Student: The target is the DUF971 domain-containing protein from Paraburkholderia: MNTPLEVRNAPDALSLVWPSGETQRFAHADLRRACPCAACRSARLGGNTLEIAEAIRVREIAPMGYGVQLVFSDGHDRGIFPWRWFEQFDARR

The starting nanobody, numbered sequentially, is: QVQLVESGGGSVQAGGSLRLSCAASGTTLSNFVVGWFRQAPGKEREGVAALNRARGATYYADSVKGRFTVSLDNAKNTVYLQMNSLKPEDTALYYCAAYEVEATSNTIRYLKTYWGQGTQVTVSA

This is the structural model for those sequences.
């Protein structure tokens, strides 16, 4: 059960604080480009480059039991980022 | 005092159905983020289903998608897991969880997590 203590949406980044005391910080555009929803995954696998404005923002966050839903300023709201995604981020290289 | 009590577990043959219930007392579940978890023998506890109350959206593990449905009955203060087309690999101890959060559109603080005692589901071939 690795649930963060806090998820905070700042104007320039999303941050997470974990029970271990570890913190993570993500630029909003990076989150939008990495959105794990089926449509975004299919676009990446099909070789389509999504045109993501650098001004893209996370407009809203909402809790889920397994992760956090991010609502982006381009209207994209299908991105539910599971906690495992955040925990495994550095291992994805 | 917040208590969660699971019920509805039991033995069923493959292809059968069960409906699990998680009744809450001492609080109102509509104020929580709720989910179902399971732990099979020799495996780690895994998330099965979750309900995003703010969006009315649900999330399911890939292994149960299309077979399981999570719902909340506010009047009965009870969350349900409808399990259809059960398979032997669904055999596990099933738990509900309620996450007490303080949330705005820009901040989520996870305060306390409540767990039920679990209900056993056994699916025979």
């Amino acid at each position: 059960m690795n649930t963060p203590l806090e998820v905070r949406n700042a104007p320039d980044a999303l941050s997470l604080v974990w029970p271990s005391g570890e913190t993570q910080r993500f630029a909003h555009a990076d989150l939008r480009r990495a959105c794990p929803c089926a449509a975004c995954r299919s676009a990446r696998l099909g070789g389509n480059t999504l045109e993501i404005a650098e001004a893209i923002r996370v407009r809203e966050i909402a809790p889920m039991g397994y992760g956090v839903q991010l609502v982006f300023s381009d209207g994209h709201d299908r991105g539910i980022f599971p906690w495992r995604w955040f925990e495994q981020f550095d291992a994805r290289r | 005092q917040v208590q969660l009590v699971e019920s509805g577990g039991g033995s069923v043959q493959a292809g059968g159905s069960l409906r699990l219930s998680c009744a809450a007392s001492g609080t109102t579940l509509s104020n929580f983020v709720v989910g179902w978890f399971r732990q099979a023998p020799g495996k780690e506890r895994e998330g099965v289903a979750a309900l995003n109350r703010a969006r009315g959206a649900t999330y399911y593990a890939d292994s149960v998608k299309g077979r399981f449905t999570v719902s909340l009955d506010n009047a009965k203060n009870t969350v349900y897991l409808q399990m259809n087309s059960l398979k032997p690999e669904d055999t596990a101890l099933y738990y509900c969880a309620a996450y007490e959060v303080e949330a705005t559109s820009n901040t989520i603080r996870y305060l306390k997590t409540y767990w039920g005692q679990g209900t056993q589901v056994t699916v025979s071939a």

Tutor: Every structure and binding effect discussed here is computed rather than measured.

Student: True or false: with I108W, the binder is predicted to bind less well than the starting template.

Tutor: True, far less well. In CDR3, I108 makes a backbone hydrogen bond with target V7 and rests against target I61, A62 and P63. With tryptophan, no reliable complex emerges, suggesting that its ring is too bulky here.

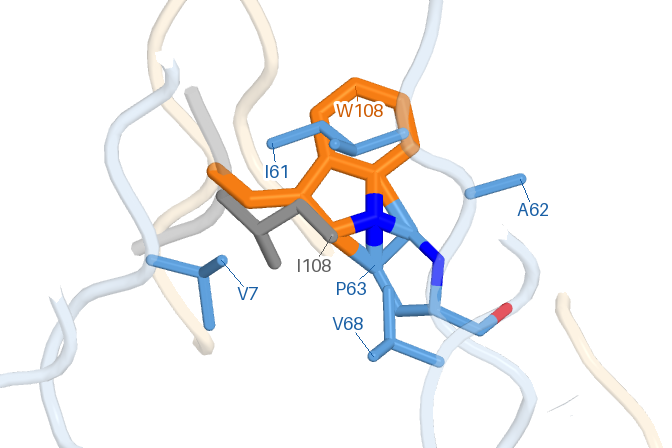
I108W near target V7, I61, A62, P63 and V68, with the old side chain gray, the new one orange and target residues blue. Each close-up shows one of several predicted models, with close polar atoms joined by dashes; some don't hold up in repeat predictions, and the text doesn't count them.

Student: In the model, does V33P tighten or loosen the complex?

Tutor: It tightens it, and this mutant becomes the template. Proline keeps valine's CDR1 contacts with target P63 and M64, while binder A50 gains target G65. The rigid ring may settle the loop against this stretch.

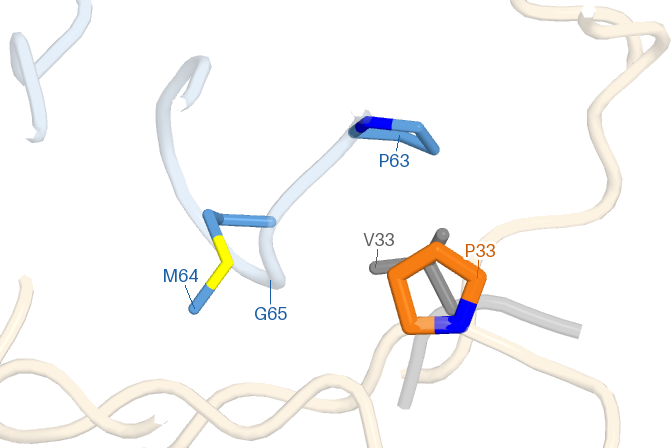
V33P beside target P63, M64 and G65.

Student: How does R53Y look for binding?

Tutor: Promising: predicted binding improves, so it is carried forward. Neither residue at this CDR2 position touches the target consistently, so the contacts don't explain the gain.

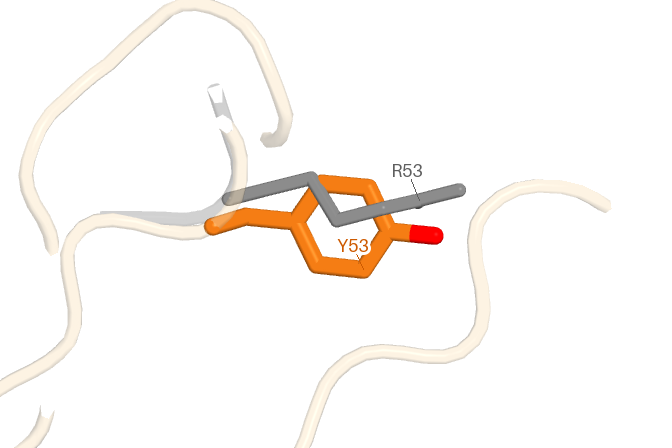
R53Y, with no target residue close enough to draw.

Student: If G35P/Y99E/I108L went in, would the modelled complex be more or less stable?

Tutor: Less stable. P35 leans on target G65, E99 shifts the backbone hydrogen bond from target G65 to Y66, and L108 trades target A62 for V7 packing. Binder S105 also loses its backbone bond to target I61. No single mutation can be blamed.

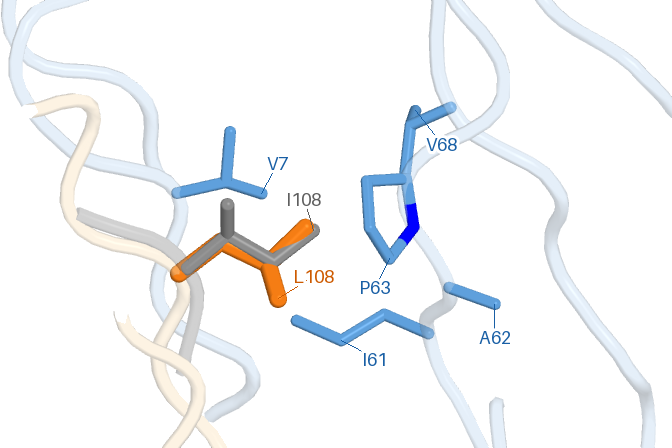
I108L among target V7, I61, A62, P63 and V68.

Student: True or false: N106Y weakens predicted binding.

Tutor: True. In CDR3, N106 meets target N9 through both backbone and side chain. Tyrosine retains only the backbone bond, so the small amide's packing and hydrogen bonding probably matter.

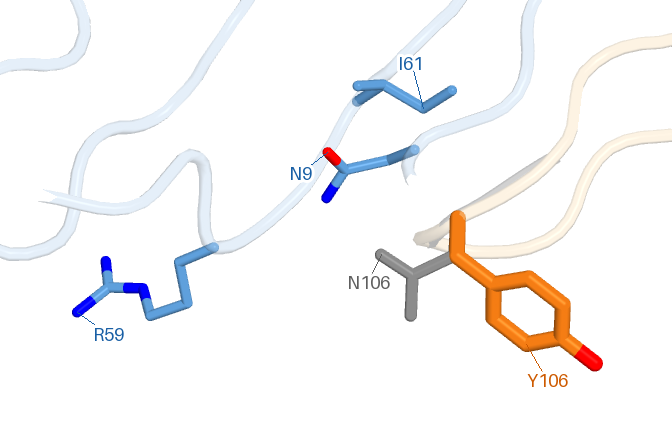
N106Y near target N9, R59 and I61.

Student: Does T28I/P33V/R109K tighten or loosen the modelled complex?

Tutor: It loosens it greatly. Binder position 28 makes no lasting contact either way. P33V undoes an earlier gain, and binder A50 leaves target M64 and G65. K109 still touches target E6 but lacks arginine's salt bridge. Either loss could contribute.

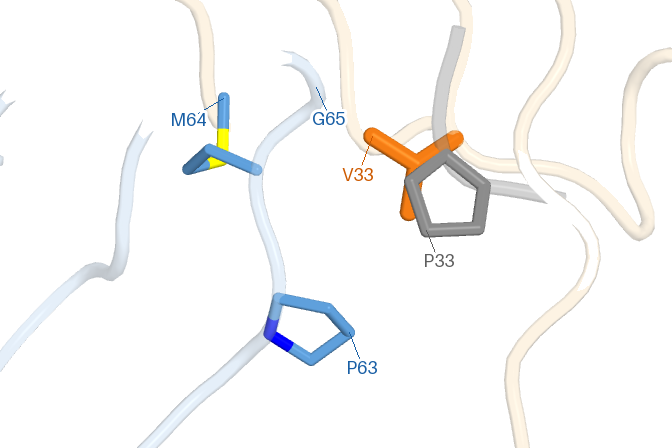
P33V beside target P63, M64 and G65.

Student: How does I108L look on its own?

Tutor: Unremarkable, with predicted binding about unchanged, so I108 stays. Leucine keeps the same partners and adds packing on target V7, though some nearby hydrogen bonds disappear. A similarly sized aliphatic side chain seems acceptable, which points to G35P or Y99E in the earlier triple mutant.

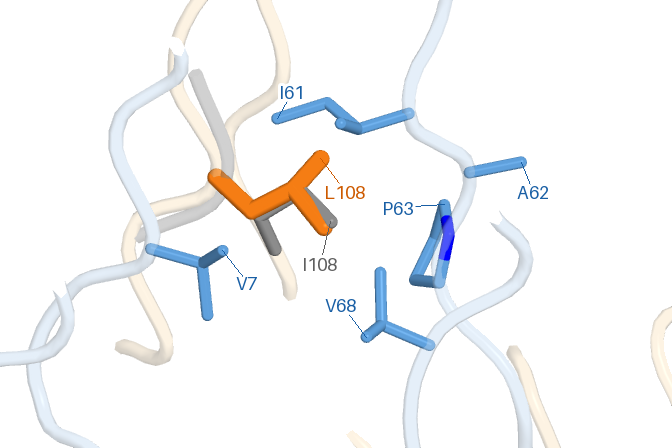
I108L alone, among target V7, I61, A62, P63 and V68.

Student: Would I108P make the complex more or less stable?

Tutor: Far less stable in the prediction, which finds no trustworthy binding arrangement. Proline has no backbone NH and bends extended strands, so it probably disrupts the pairing with target V7.

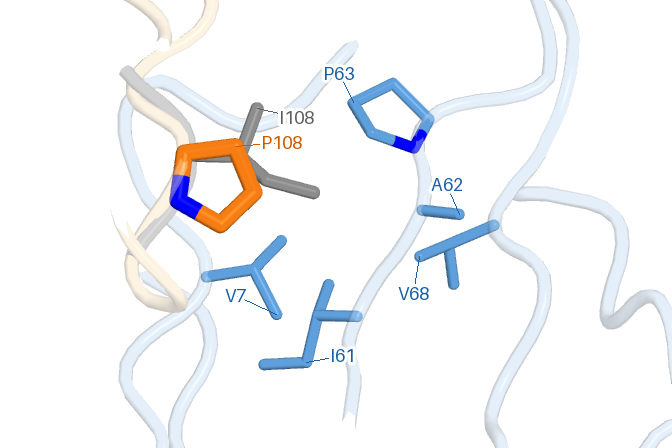
I108P near target V7, I61, A62, P63 and V68.

Student: True or false: with F32L/S105P/T107Y, predicted binding falls below the template's.

Tutor: False; it binds better, and this is the new template. Y107 hydrogen-bonds to target E6 and lies against E6 and R8, which threonine only grazed. P105 preserves serine's contact with target E60 and backbone bond to I61. Position 32, in CDR1, stays out of steady contact. This mutant alone cannot assign the credit.

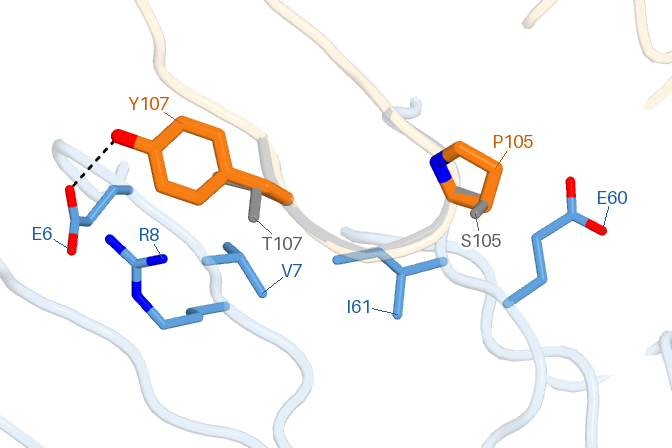
T107Y and S105P with target E6, V7, R8, E60 and I61.

Student: In the model, does G35N/Y59E/R109Q tighten or loosen the complex?

Tutor: It loosens it sharply, and the binder sits differently. Binder Y59 covered target Y66, I80 and P82, whereas glutamate reaches only Y66. Q109 moves from near target L5 and E6 to N9, R59 and I61, and N35 bonds to target G65. These new bonds belong to a rearranged interface and apparently don't compensate.

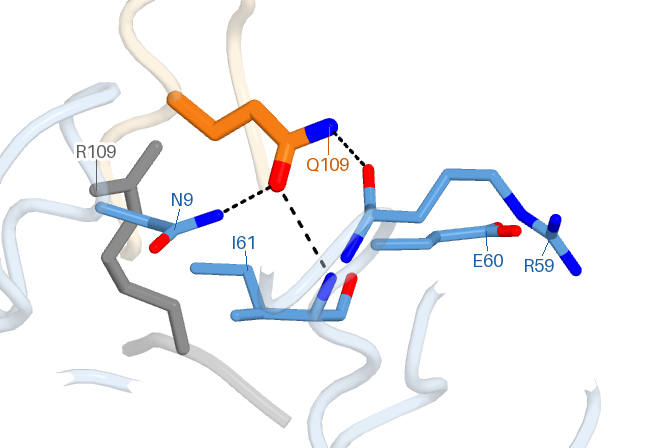
R109Q near target N9, R59, E60 and I61, with the old binder laid onto the new pose.

Student: How does A57D/Y99E/Y110P look?

Tutor: Very poor; predicted binding deteriorates badly. D57 adds a hydrogen bond to target Q69, but E99 loses its hold on target G65. In CDR3, Y110 lay against target T3, P4 and W83 and paired with the L5 backbone; proline keeps only T3. Those losses are plausible causes, though not separated here.

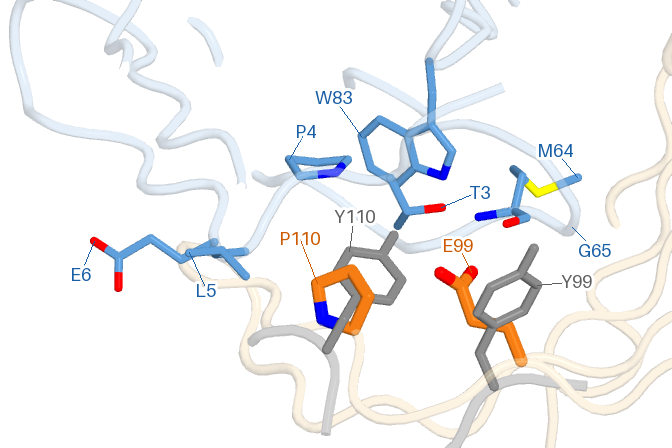
Y110P and Y99E with target T3, P4, L5, E6, M64, G65 and W83.

Student: With A57S, would the modelled complex be more or less stable?

Tutor: About equally stable, so A57 remains. Serine keeps this CDR2 contact with target M64 and adds a hydrogen bond to Q69. That bond may merely replace one to water.

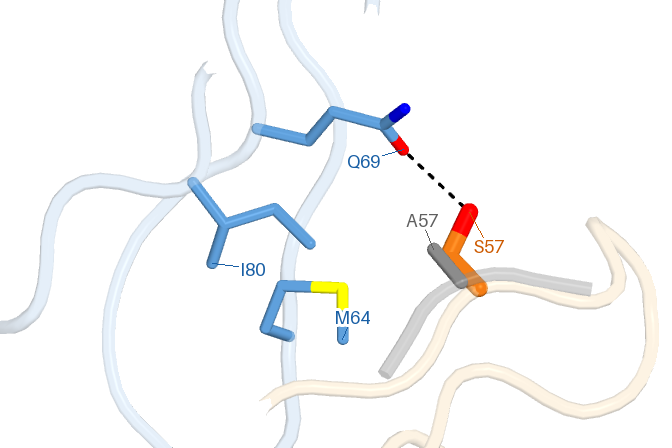
A57S near target M64, Q69 and I80.

Student: True or false: Y99L lowers predicted affinity.

Tutor: False; it binds about as well, and the template stands. At the base of CDR3, leucine still presses on target G65 without tyrosine's hydrogen bond, so packing seems sufficient.

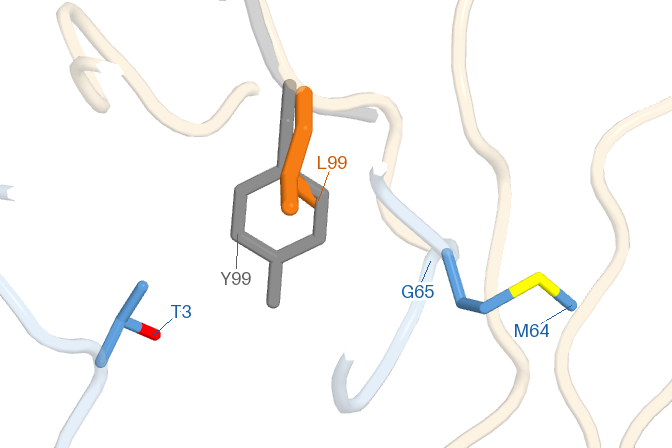
Y99L near target T3, M64 and G65.

Student: Does R55E tighten or loosen the computed complex?

Tutor: It loosens it greatly. From CDR2, R55 forms a salt bridge with target E60, lies on A62 and hydrogen-bonds to Q69. Glutamate loses all of this, and E60 probably repels it.

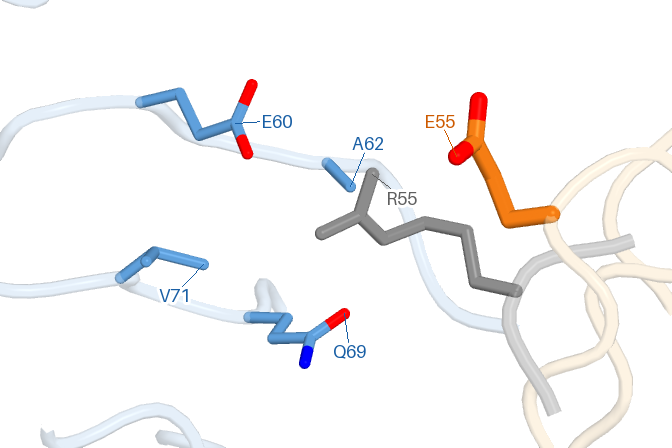
R55E near target E60, A62, Q69 and V71.

Student: How does Y99D look?

Tutor: Poor; predicted binding deteriorates. Aspartate only brushes target M64 and G65. Since leucine is tolerated, the likely trouble is lost nonpolar packing or the added charge, more than the missing hydrogen bond.

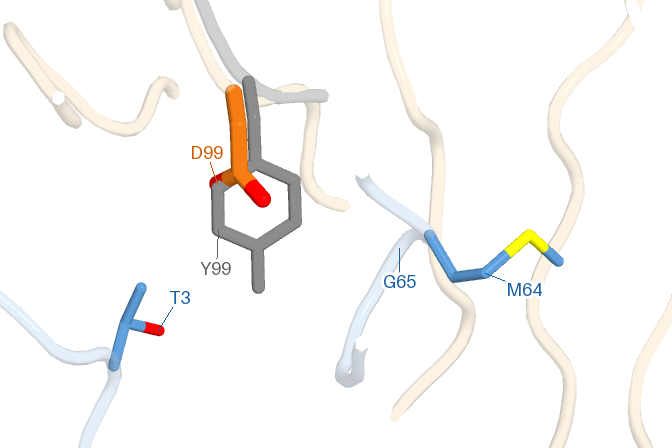
Y99D near target T3, M64 and G65.

Student: If Y107T went in, would the complex be more or less stable?

Tutor: About equally stable in the model, and Y107 is kept. Threonine still touches target E6 but gives up the hydrogen bond and the contact with target R8. The earlier gain therefore probably owes more to F32L, S105P or both.

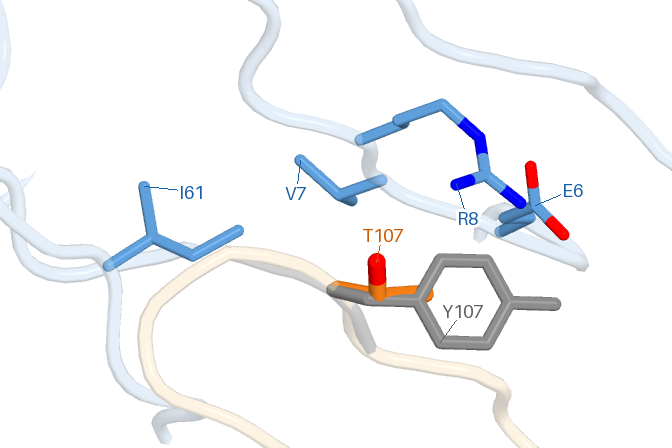
Y107T beside target E6, V7, R8 and I61.

Student: True or false: T58S is expected to weaken binding.

Tutor: False; predicted binding is about the same, and T58 stays. Both residues only skim target M64 and I80 from CDR2, so the methyl group seems to matter little.

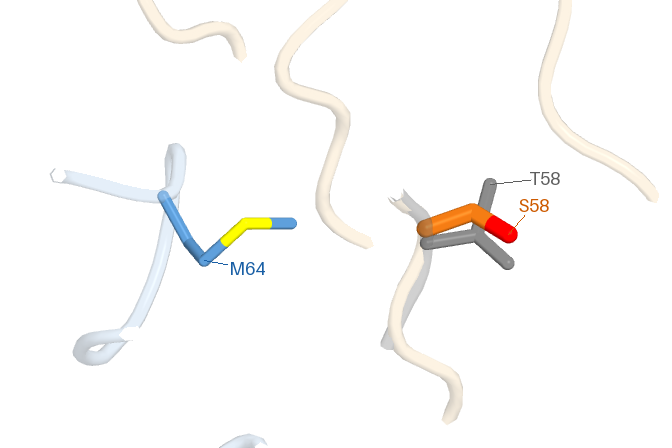
T58S near target M64.

Student: In the model, does G35D tighten or loosen the complex?

Tutor: It loosens it. Glycine scarcely meets target G65, while aspartate bonds to the backbone of G65 and Y66. However, binder A50 loses target M64 and G65, and binder Y99 loses its hydrogen bond. A side chain here may crowd its neighbours, and burying a charge is costly.

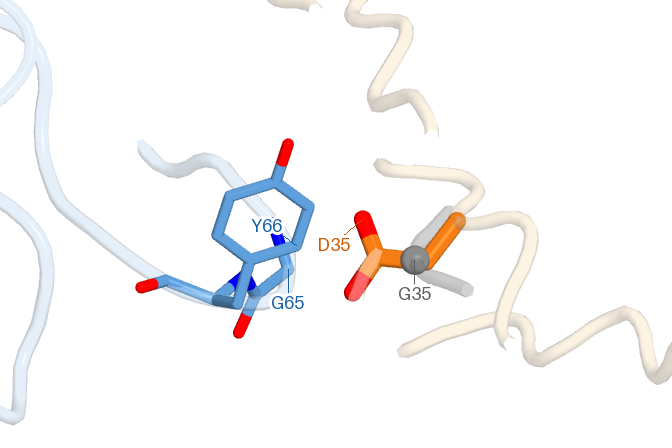
G35D against target G65 and Y66.

Student: How does L51I/N52G/I108F look?

Tutor: Very poor; predicted binding drops steeply. Position 51 stays marginal, but G52 loses asparagine's hydrogen bond to target P63 and its packing on M64. F108 reaches target V68 and W83 while leaving A62, and binder R55 loses target A62 and Q69. Both the lost amide and the larger ring are suspects.

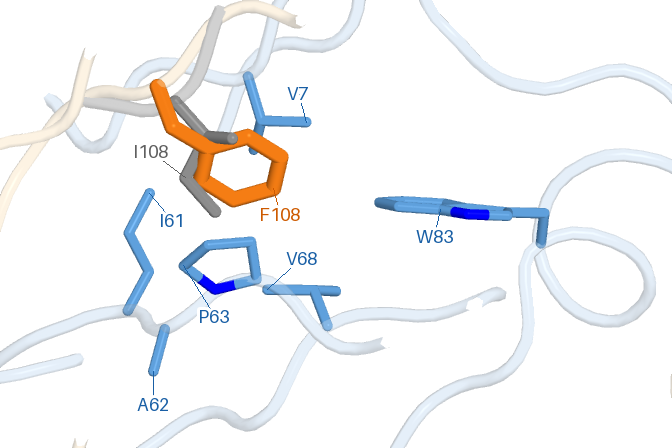
I108F among target V7, I61, A62, P63, V68 and W83.

Student: Which design comes out best?

Tutor: The one carrying F32L/V33P/R53Y/S105P/T107Y, predicted to bind far better than the start, with a confidently modelled interface: QVQLVESGGGSVQAGGSLRLSCAASGTTLSNLPVGWFRQAPGKEREGVAALNYARGATYYADSVKGRFTVSLDNAKNTVYLQMNSLKPEDTALYYCAAYEVEATPNYIRYLKTYWGQGTQVTVSA

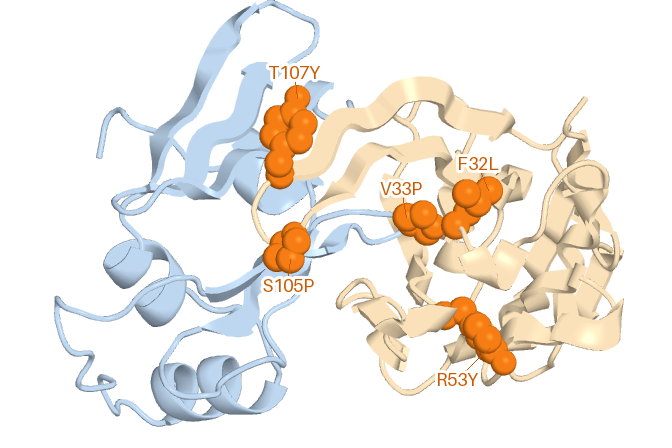
The final complex, with the target pale blue, the binder pale orange and side chains that differ from the start as orange spheres.

Student: What does this target want from a binder?

Tutor: The predictions favor an extended CDR3 whose N106, I108 and Y110 pair with the backbone of target N9, V7 and L5. They prefer asparagine at 106 and isoleucine or leucine at 108, facing target I61 to P63. Tyrosines at 110 and 59 cover nonpolar patches, although their replacements appear only in combinations.

Around target P63 to Y66, they favor proline at binder position 33, glycine at 35, tyrosine or leucine at 99, and probably asparagine at 52. Position 55 wants arginine facing target E60. Y53 and the L32/P105 pair are worth keeping for less clear reasons, while 57, 58 and 107 tolerate the small polar replacements considered.

Avoid tryptophan or proline at 108, tyrosine at 106, and acidic residues at 35, 55 and 99. An extra hydrogen bond alone is no sign of better predicted binding, especially when it displaces existing packing.